Side-chain recognition between a minibinder and a Pseudofrankia DUF1203 protein

The starting design is a 92-residue minibinder that rests its second and third helices against a DUF1203 domain-containing protein from Pseudofrankia. All structures and changes in binding described here are computed, and none is confirmed by measurement.

Target: MTVIAAAPGPATVTYRLQPIDPGEADRLRASSPDAPRYTADVHPGYPCRQCLRDAAVGEEVVLVSHDPFTTDSPYRSASPIFLHRGGCEPPQDLTTLPAQLTGRQLSVRAFDTGAMMIDAAVIEGTSLAATLDRFFALAACDHVHVHNASRGCWATRVGRAR

Starting design: GIKVRVESFEEILRKALKEKGFGEEKQNFHVKKANTLVENYKKWAKRHGKDPDIPHEKIVEDFLFIILSVLVSEEERKKLLKKYKKLAEKRQ

Here is the predicted structure of the unmutated complex.
């Protein structure tokens, strides 16, 4: 008889992924008709920031400019991001950290409610959960931005779980 | 404002990258990113009544993290911050 273990749950997960808003992603697709287009020829290598998965070989992406800041901040900067050209769905589970993040070296930046940076670290992606737990233990931490460390591109915002 | 701080930042950044063996293409790539951050800071500073040429030390430290954290050690970043502070003190 196989003993059925309960699936490990994120019962104490302090964070929730907040990828680019789907409406904003659609707006960027529509408003950027001359954006560079790529057909993925390797995997991984073309990380879509809406679904947080790398495009499969043969899938098309567009490279668009996205400003992930919602508050006027001295750190405000737009970032190039890939989006699946034909659209995609955000992750169904926003508390499970995707391989797109855990498989890369990351620059992780914690911000207060005024989008002032209060802590930051460069980590291997396998340490992301622990890093997010540490940052959200800071009372002032309102949200986090996760960047791919190597080229610096923004990947996702992360907020507190309720 | 004092242009030396902006010029000193770029010069210090290029020197650090050159010492790490980065060729001109990679130096220019990172300097361009730094210049974009500086220009965004200047616009923000003007909107908020802050000095566009002399950022608060914390912002300089954060920019050094953003630009250099995967290229140089934390120790090296702290040394660069100290150099920047010494230049600012002498310019007074």
């Amino acid at each position: 008889m196989t003993v059925i273990a309960a699936a490990p749950g994120p019962a104490t997960v302090t964070y929730r992924l907040q990828p680019i808003d789907p409406g904003e992603a659609d707006r960027l697709r529509a408003s950027s008709p001359d954006a560079p287009r790529y057909t993925a020829d390797v995997h991984p290598g073309y990380p879509c920031r809406q679904c947080l998965r790398d495009a499969a070989v043969g899938e098309e992406v567009v490279l668009v400019s996205h400003d992930p800041f919602t508050t006027d901040s001295p750190y405000r900067s737009a970032s190039p991001i890939f989006l699946h050209r034909g659209g995609c769905e955000p992750p169904q589970d926003l508390t499970t950290l995707p391989a797109q993040l855990t498989g890369r070296q990351l620059s992780v930046r914690a911000f207060d409610t005024g989008a002032m940076m209060i802590d930051a670290a460069v980590i291997e992606g396998t340490s992301l959960a622990a890093t997010l737990d540490r940052f959200f233990a800071l009372a002032a931490c309102d949200h986090v931005h996760v960047h791919n460390a190597s080229r610096g591109c923004w990947a996702t915002r992360v907020g507190r779980a309720r | 404002g004092i242009k030396v701080r902006v010029e000193s930042f770029e010069e210090i950044l290029r020197k650090a990258l050159k010492e790490k063996g980065f060729g001109e293409e990679k130096q220019n790539f990172h300097v361009k990113k730094a210049n974009t951050l500086v220009e965004n800071y200047k616009k923000w500073a003007k909107r908020h009544g802050k000095d566009p040429d002399i950022p608060h030390e914390k912002i300089v430290e954060d920019f050094l993290f953003i630009i250099l954290s995967v290229l140089v050690s934390e120790e090296e970043r702290k040394k660069l911050l100290k150099k920047y502070k010494k230049l600012a003190e002498k310019r007074q």

The binder's second helix lies along the target loop from Asp72 to Ser77. Its third helix meets target Pro74 and Tyr75, then Met117 and the strand residues Arg109 and Ala120 to Val122. Each step alters the incumbent, the best design so far, and is judged against it. Substitutions always refer to the binder.

1. Trp44Gln + Asp62Tyr + Phe63Trp. Trp44 covers target Asp72, Ser73 and Pro74; Asp62 hydrogen-bonds to target Tyr75, which Phe63 also contacts. Introduced into the incumbent, the change is predicted to impair binding severely. No reliable pose emerges. Losing a broad ring while crowding Tyr75 is a plausible cause, although the effects cannot be separated.

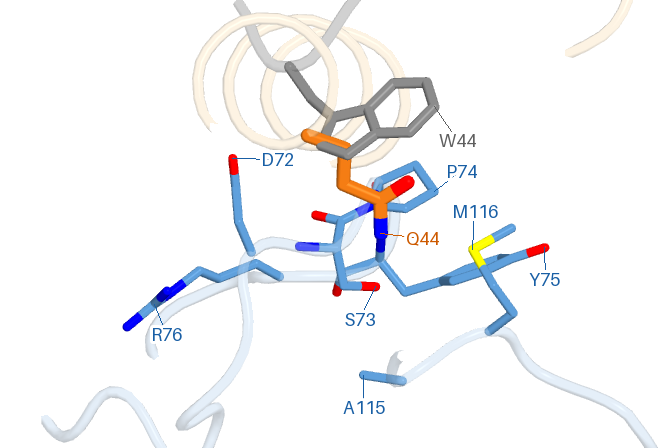
Trp44Gln overlaid on the earlier pose near target Asp72, Ser73 and Pro74, with the old side chain gray, the new one orange and target residues blue. These views use one predicted model apiece and draw its polar contacts as dashes; the description keeps to bonds found in a majority of the models.

2. Thr36Ile + Asp62Asn + Ile66Asp. Thr36 has no steady partner, Asp62 lies against target Tyr75 and Met117, and Ile66 against target Arg109. The combination greatly compromises predicted affinity, and the binder finds no settled position. Aspartate might seem suited to arginine, but Ile66 probably supplies nonpolar packing that a short carboxylate cannot. Neutralizing Asp62 may add to the loss.

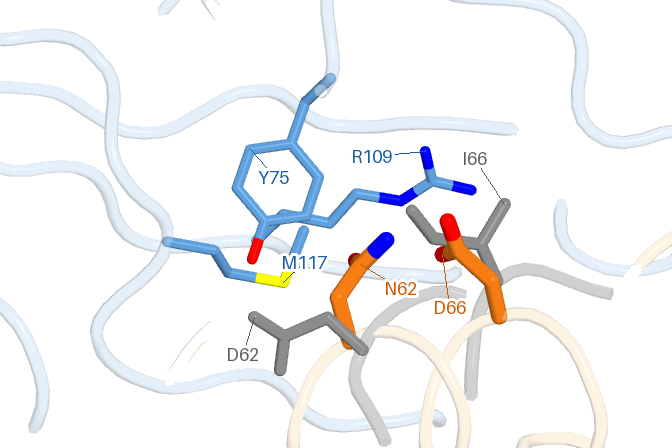
Asp62Asn + Ile66Asp with target Tyr75, Arg109 and Met117.

3. Lys58Arg + Ile66Asp. Lys58 hydrogen-bonds to the backbone of target Met117, while Ile66 leans on target Arg109. The pair sharply weakens modelled binding, leaving the pose uncertain. Since arginine keeps the charge and donor capacity of lysine, suspicion falls on the recurring Ile66Asp.

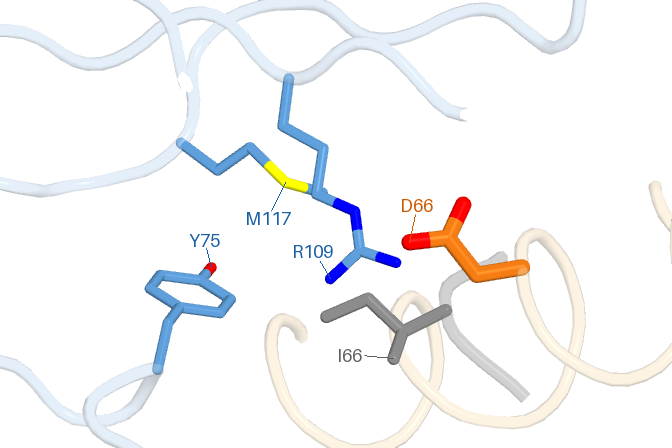
Ile66Asp overlaid on the earlier pose near target Tyr75, Arg109 and Met117.

4. Lys26Glu + Val70Gly + Leu71Tyr. Only Val70 has steady partners, target Val122 and Ala149. This change boosts predicted binding, and the variant becomes the incumbent. Glu26 forms a salt bridge with target Arg151, binder Phe29 now packs against that arginine, and Tyr71 rests on target Ser150. Gly70 only grazes the surface. Together these contacts appear to extend the interface onto a further target loop.

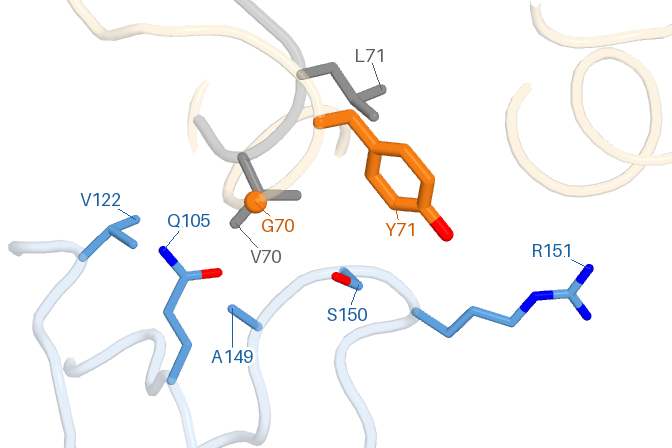
Val70Gly + Leu71Tyr with target Val122, Ala149, Ser150 and Arg151.

5. Trp44Asp + Lys58Ile. Trp44 spans target Asp72 to Pro74, and Lys58 bonds to the target backbone at Met117. The substitutions are expected to compromise affinity severely, and no dependable complex forms in the model. Aspartate would put negative charge near target Asp72 and uncover the proline, while isoleucine has no side-chain donor.

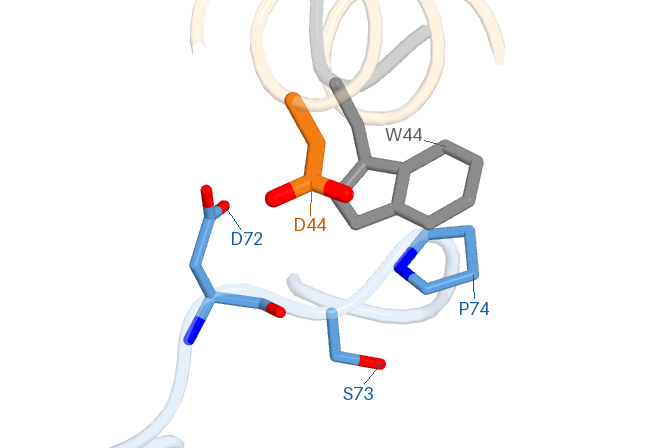
Trp44Asp overlaid on the earlier pose near target Asp72, Ser73 and Pro74.

6. Thr36Ile + Phe65Leu. Thr36 brushes target Ser77, and Phe65 lies across target Ala120, Ala121 and Val122. The pair leaves predicted binding about unchanged and is not retained. Ile36 remains marginal, and Leu65 packs only on Ala120. Elsewhere, binder Phe63 reaches target Pro74, and binder Ser69 and Gly70 engage target Ala149, perhaps compensating for the smaller side chain.

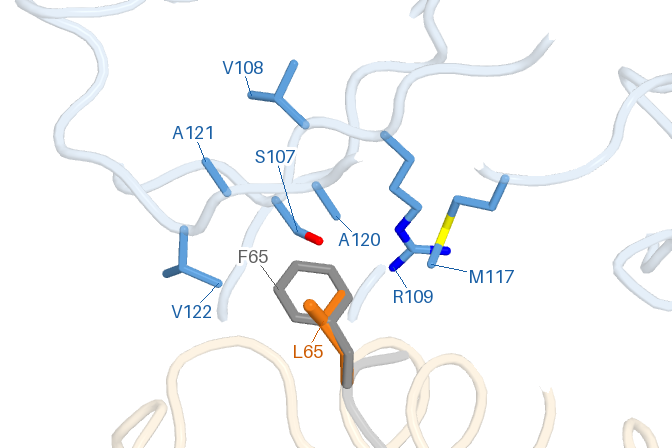
Phe65Leu with target Arg109, Ala120, Ala121 and Val122.

7. Phe29Lys + Gly70Lys + Tyr71Asp. Phe29 packs on target Arg151, Tyr71 on target Ser150, and Gly70 skims the surface around target Ala149. Placed in the incumbent, the change greatly impairs computed binding. With no trustworthy pose, the likely explanation is that both rings are lost and positive charge is brought near Arg151.

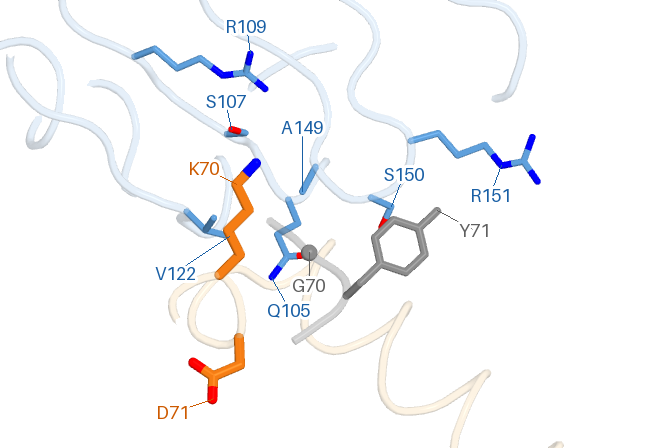
Gly70Lys + Tyr71Asp overlaid on the earlier pose near target Ala149, Ser150 and Arg151.

8. Phe22Lys + Ser69Gly. Phe22 has no steady target contact; Ser69 hydrogen-bonds to target Ser107 and, backbone to backbone, to target Ser150. The substitutions boost predicted affinity and are carried forward. Lys22 stays off the interface and Gly69 merely grazes target Val122, so contacts do not explain the gain. A second glycine may let the binder loop settle more easily.

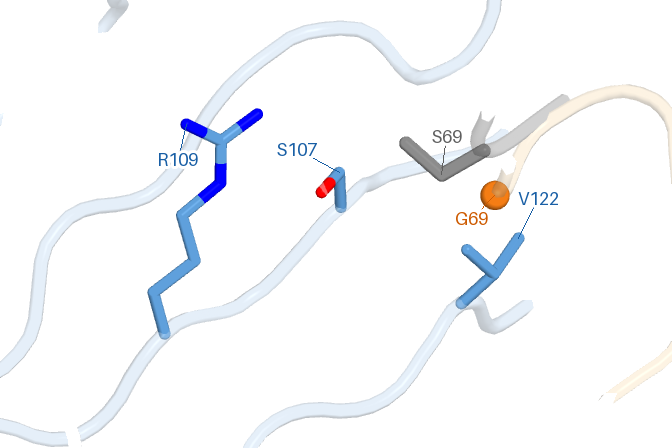
Ser69Gly with target Ser107, Arg109 and Val122.

9. Leu37Glu + Asn40Asp + Asp62Glu. Leu37 brushes target Ser77, Asn40 bonds to the backbone of target Arg76, and Asp62 to target Tyr75. The combination markedly weakens predicted binding and yields no clear pose. Added negative charge, loss of the amide donor and a longer acid at position 62 could each contribute.

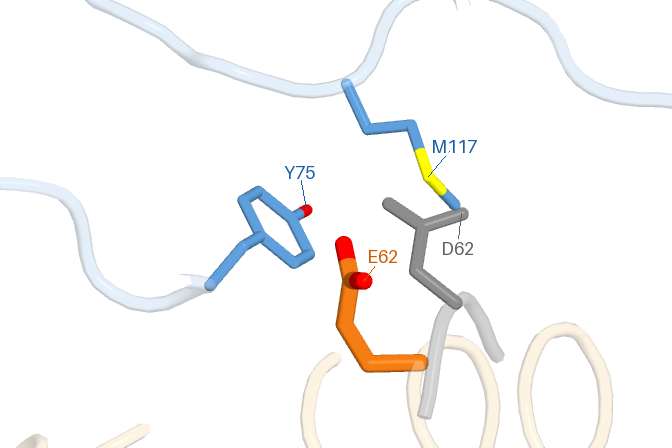
Asp62Glu overlaid on the earlier pose near target Tyr75 and Met117.

10. Phe29Lys + Ile59Glu + Tyr71Asn. The original residues pack on target Arg151, Pro74 and Ser150, respectively. The change impairs modelled binding, though a pose survives. Lys29 has no steady partner, Glu59 only skims target Tyr75 and Met116, and Asn71 hardly reaches Ser150. Binder Glu26 also loses its salt bridge. A new backbone bond from binder Gly70 to target Ala149 apparently cannot replace the lost packing.

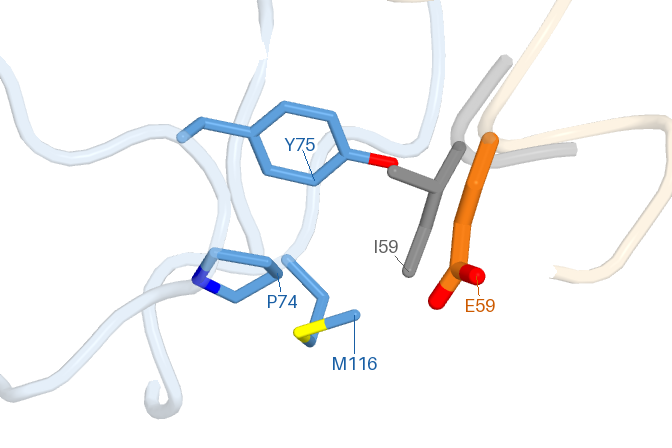
Ile59Glu with target Pro74, Tyr75 and Met116.

11. Leu37Glu + Asp62Glu. Leu37 lies at the edge of target Ser77, and Asp62 against target Tyr75 and Met117. The pair heavily compromises predicted affinity, again without a reliable pose. Asn40Asp is therefore unnecessary for the loss in step 9. Glutamate may be too long for the Tyr75 site, or a charge at position 37 may disturb the binder's own packing.

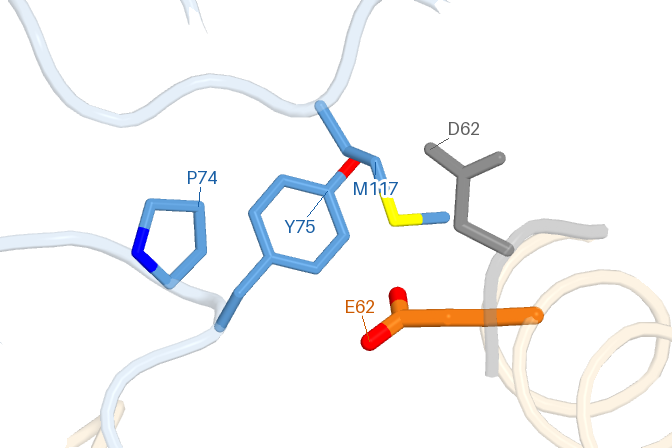
Asp62Glu overlaid on the earlier pose near target Pro74, Tyr75 and Met117.

12. Lys15Glu + Arg91Lys. Neither residue, in the first helix or near the C terminus, steadily touches the target. The substitutions leave computed binding essentially unchanged and are set aside. Their replacements also lack partners, which probably explains why even a charge reversal is tolerated.

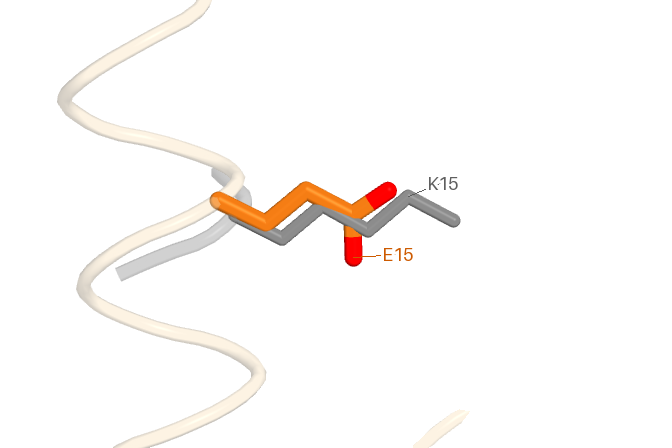
Lys15Glu, with no target residue close enough to draw.

13. Glu61Asn + Lys86Glu. These residues, in the third and fourth helices, have no steady target partners. Swapped into the incumbent, the pair does little to predicted binding and is not kept. Neither new residue engages the target, although position 61 adjoins binder Asp62; side-chain direction seems to matter more than proximity in sequence.

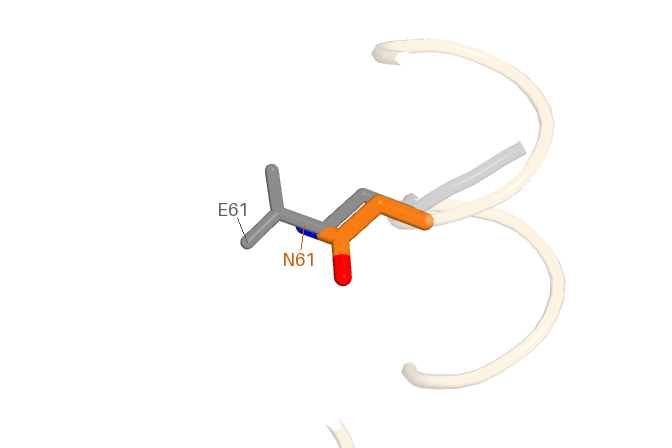
Glu61Asn, with no target residue within drawing range.

14. Thr36Glu + Tyr41Phe. Thr36 grazes target Ser77, and Tyr41 packs on target Pro74. The change spares predicted affinity, and the incumbent stands. Glu36 has no steady contact and Phe41 touches the proline only lightly. Binder Lys33 trades the backbone of target Arg151 for target Ser77 and Ala78, while binder Asn40 gains a bond to the backbone of target Ser73. These exchanges may roughly balance.

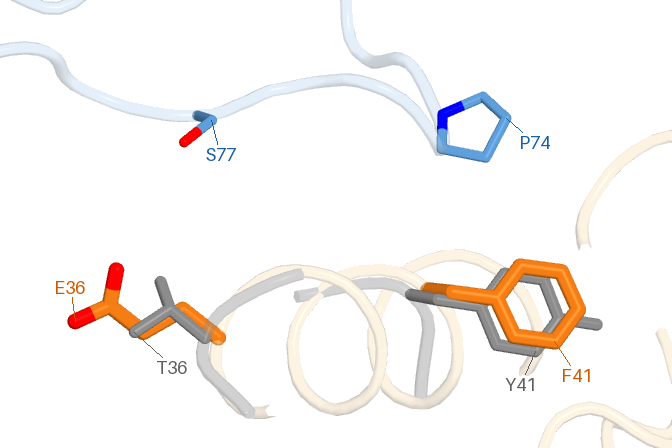
Thr36Glu + Tyr41Phe with target Pro74 and Ser77.

15. Trp44Leu + Arg47Lys + Ile66Lys. Trp44 covers target Asp72 to Pro74, Arg47 forms a salt bridge with that aspartate, and Ile66 contacts target Arg109. The combination drastically weakens modelled binding, and no pose is well defined. Lys66 would face a like charge, and leucine offers less surface than tryptophan; either could be responsible.

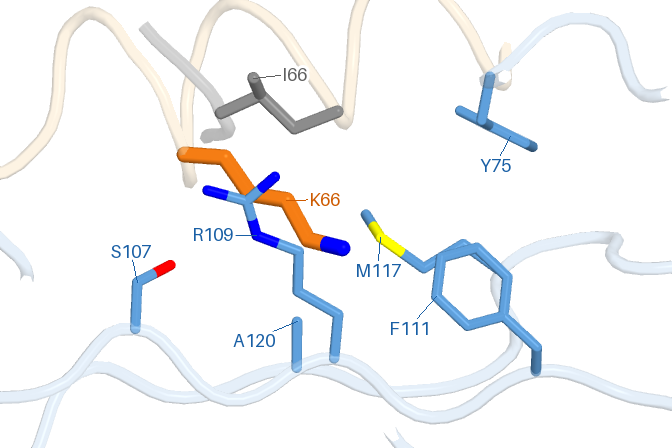
Ile66Lys overlaid on the earlier pose near target Tyr75, Arg109 and Met117.

16. Lys33Gln + Trp44Tyr. Lys33 bonds to the backbone of target Arg151, and Trp44 lies over target Asp72, Ser73 and Pro74. The change scarcely alters predicted binding and is not adopted. Tyr44 covers the same residues, suggesting that a broad aromatic face is what this site requires. Gln33 only brushes Arg151, while binder Tyr71 gains a bond to the backbone of target Ser150.

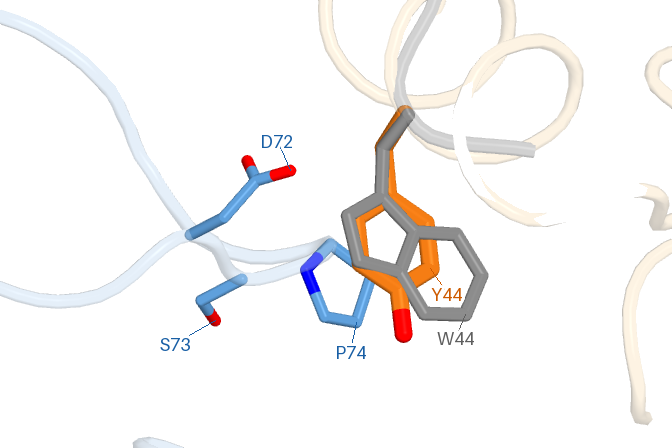
Trp44Tyr with target Asp72, Ser73 and Pro74.

17. Tyr41Leu + Phe65Tyr. Tyr41 rests on target Pro74, and Phe65 on target Arg109 and Ala120 to Val122. The pair compromises predicted affinity. Leu41 and Tyr65 keep only slight contact with Pro74 and Ala120, respectively, although binder Gly70 gains a backbone bond to target Ala149. Since leucine is tolerated at position 65, the hydroxyl may fit this largely nonpolar patch poorly, but losing the ring at 41 could also matter.

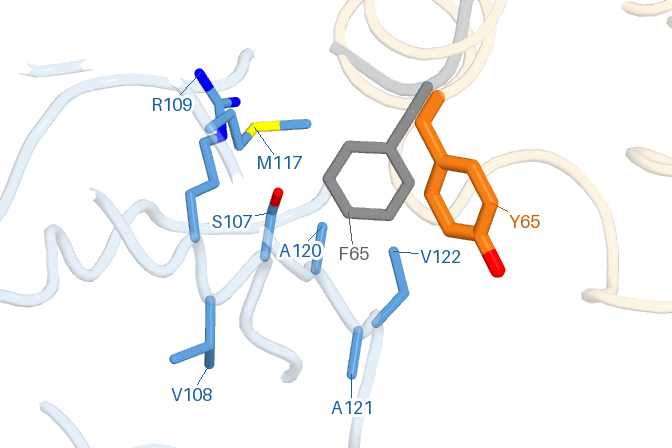
Phe65Tyr with target Arg109, Ala120, Ala121 and Val122.

18. Lys3Leu + Pro55Ala. Both positions lie in binder strands, without steady target contacts. The substitutions strengthen predicted binding and are retained. Neither new residue engages the target, so the interface offers no explanation; an effect on the binder's own fold is possible.

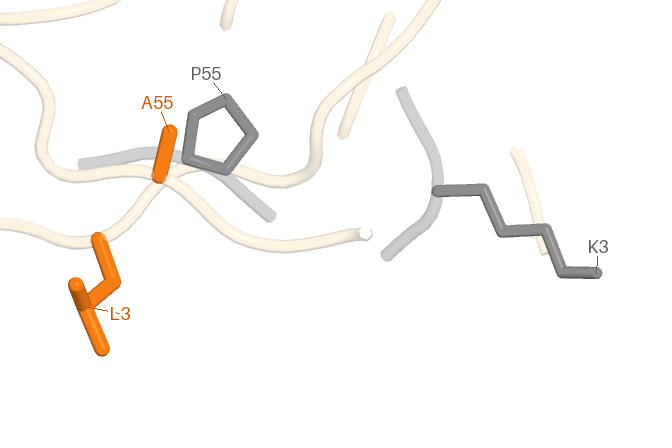
Lys3Leu + Pro55Ala with the old binder overlaid on the new pose and no target residue close enough to draw.

The best design overall combines the substitutions of steps 4, 8 and 18. It is predicted to bind far better than the starting design, with a confidently modelled interface.

Final design: GILVRVESFEEILRKALKEKGKGEEEQNFHVKKANTLVENYKKWAKRHGKDPDIAHEKIVEDFLFIILGGYVSEEERKKLLKKYKKLAEKRQ

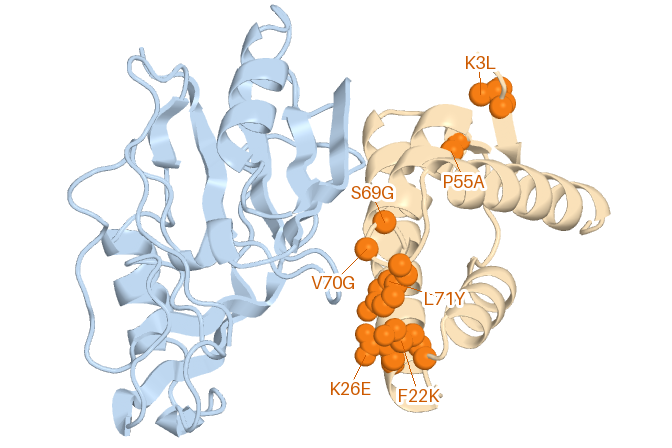
The final complex, with the target pale blue, the binder pale orange and side chains that differ from the start as orange spheres.

Because the substitutions come in groups, preferences at single positions remain inferences. Around target Asp72 to Arg76, the predictions favor a binder with tryptophan or tyrosine at 44, an aromatic ring at 41, and nonpolar Ile59 and Phe63. Arg47 and His48 pair with target Asp72, Asn40 and Lys58 bond to the target backbone, and the short acid Asp62 meets target Tyr75. Against the target strands, they favor Ile66 and phenylalanine or leucine at 65. At target Ser150 and Arg151, they favor Glu26, Phe29 and Tyr71, with glycines at binder positions 69 and 70. They disfavor combinations that put either charge at 66, replace Asp62, remove the ring at 44, or exchange the packing residues at 29, 59 and 71 for nonaromatic polar ones.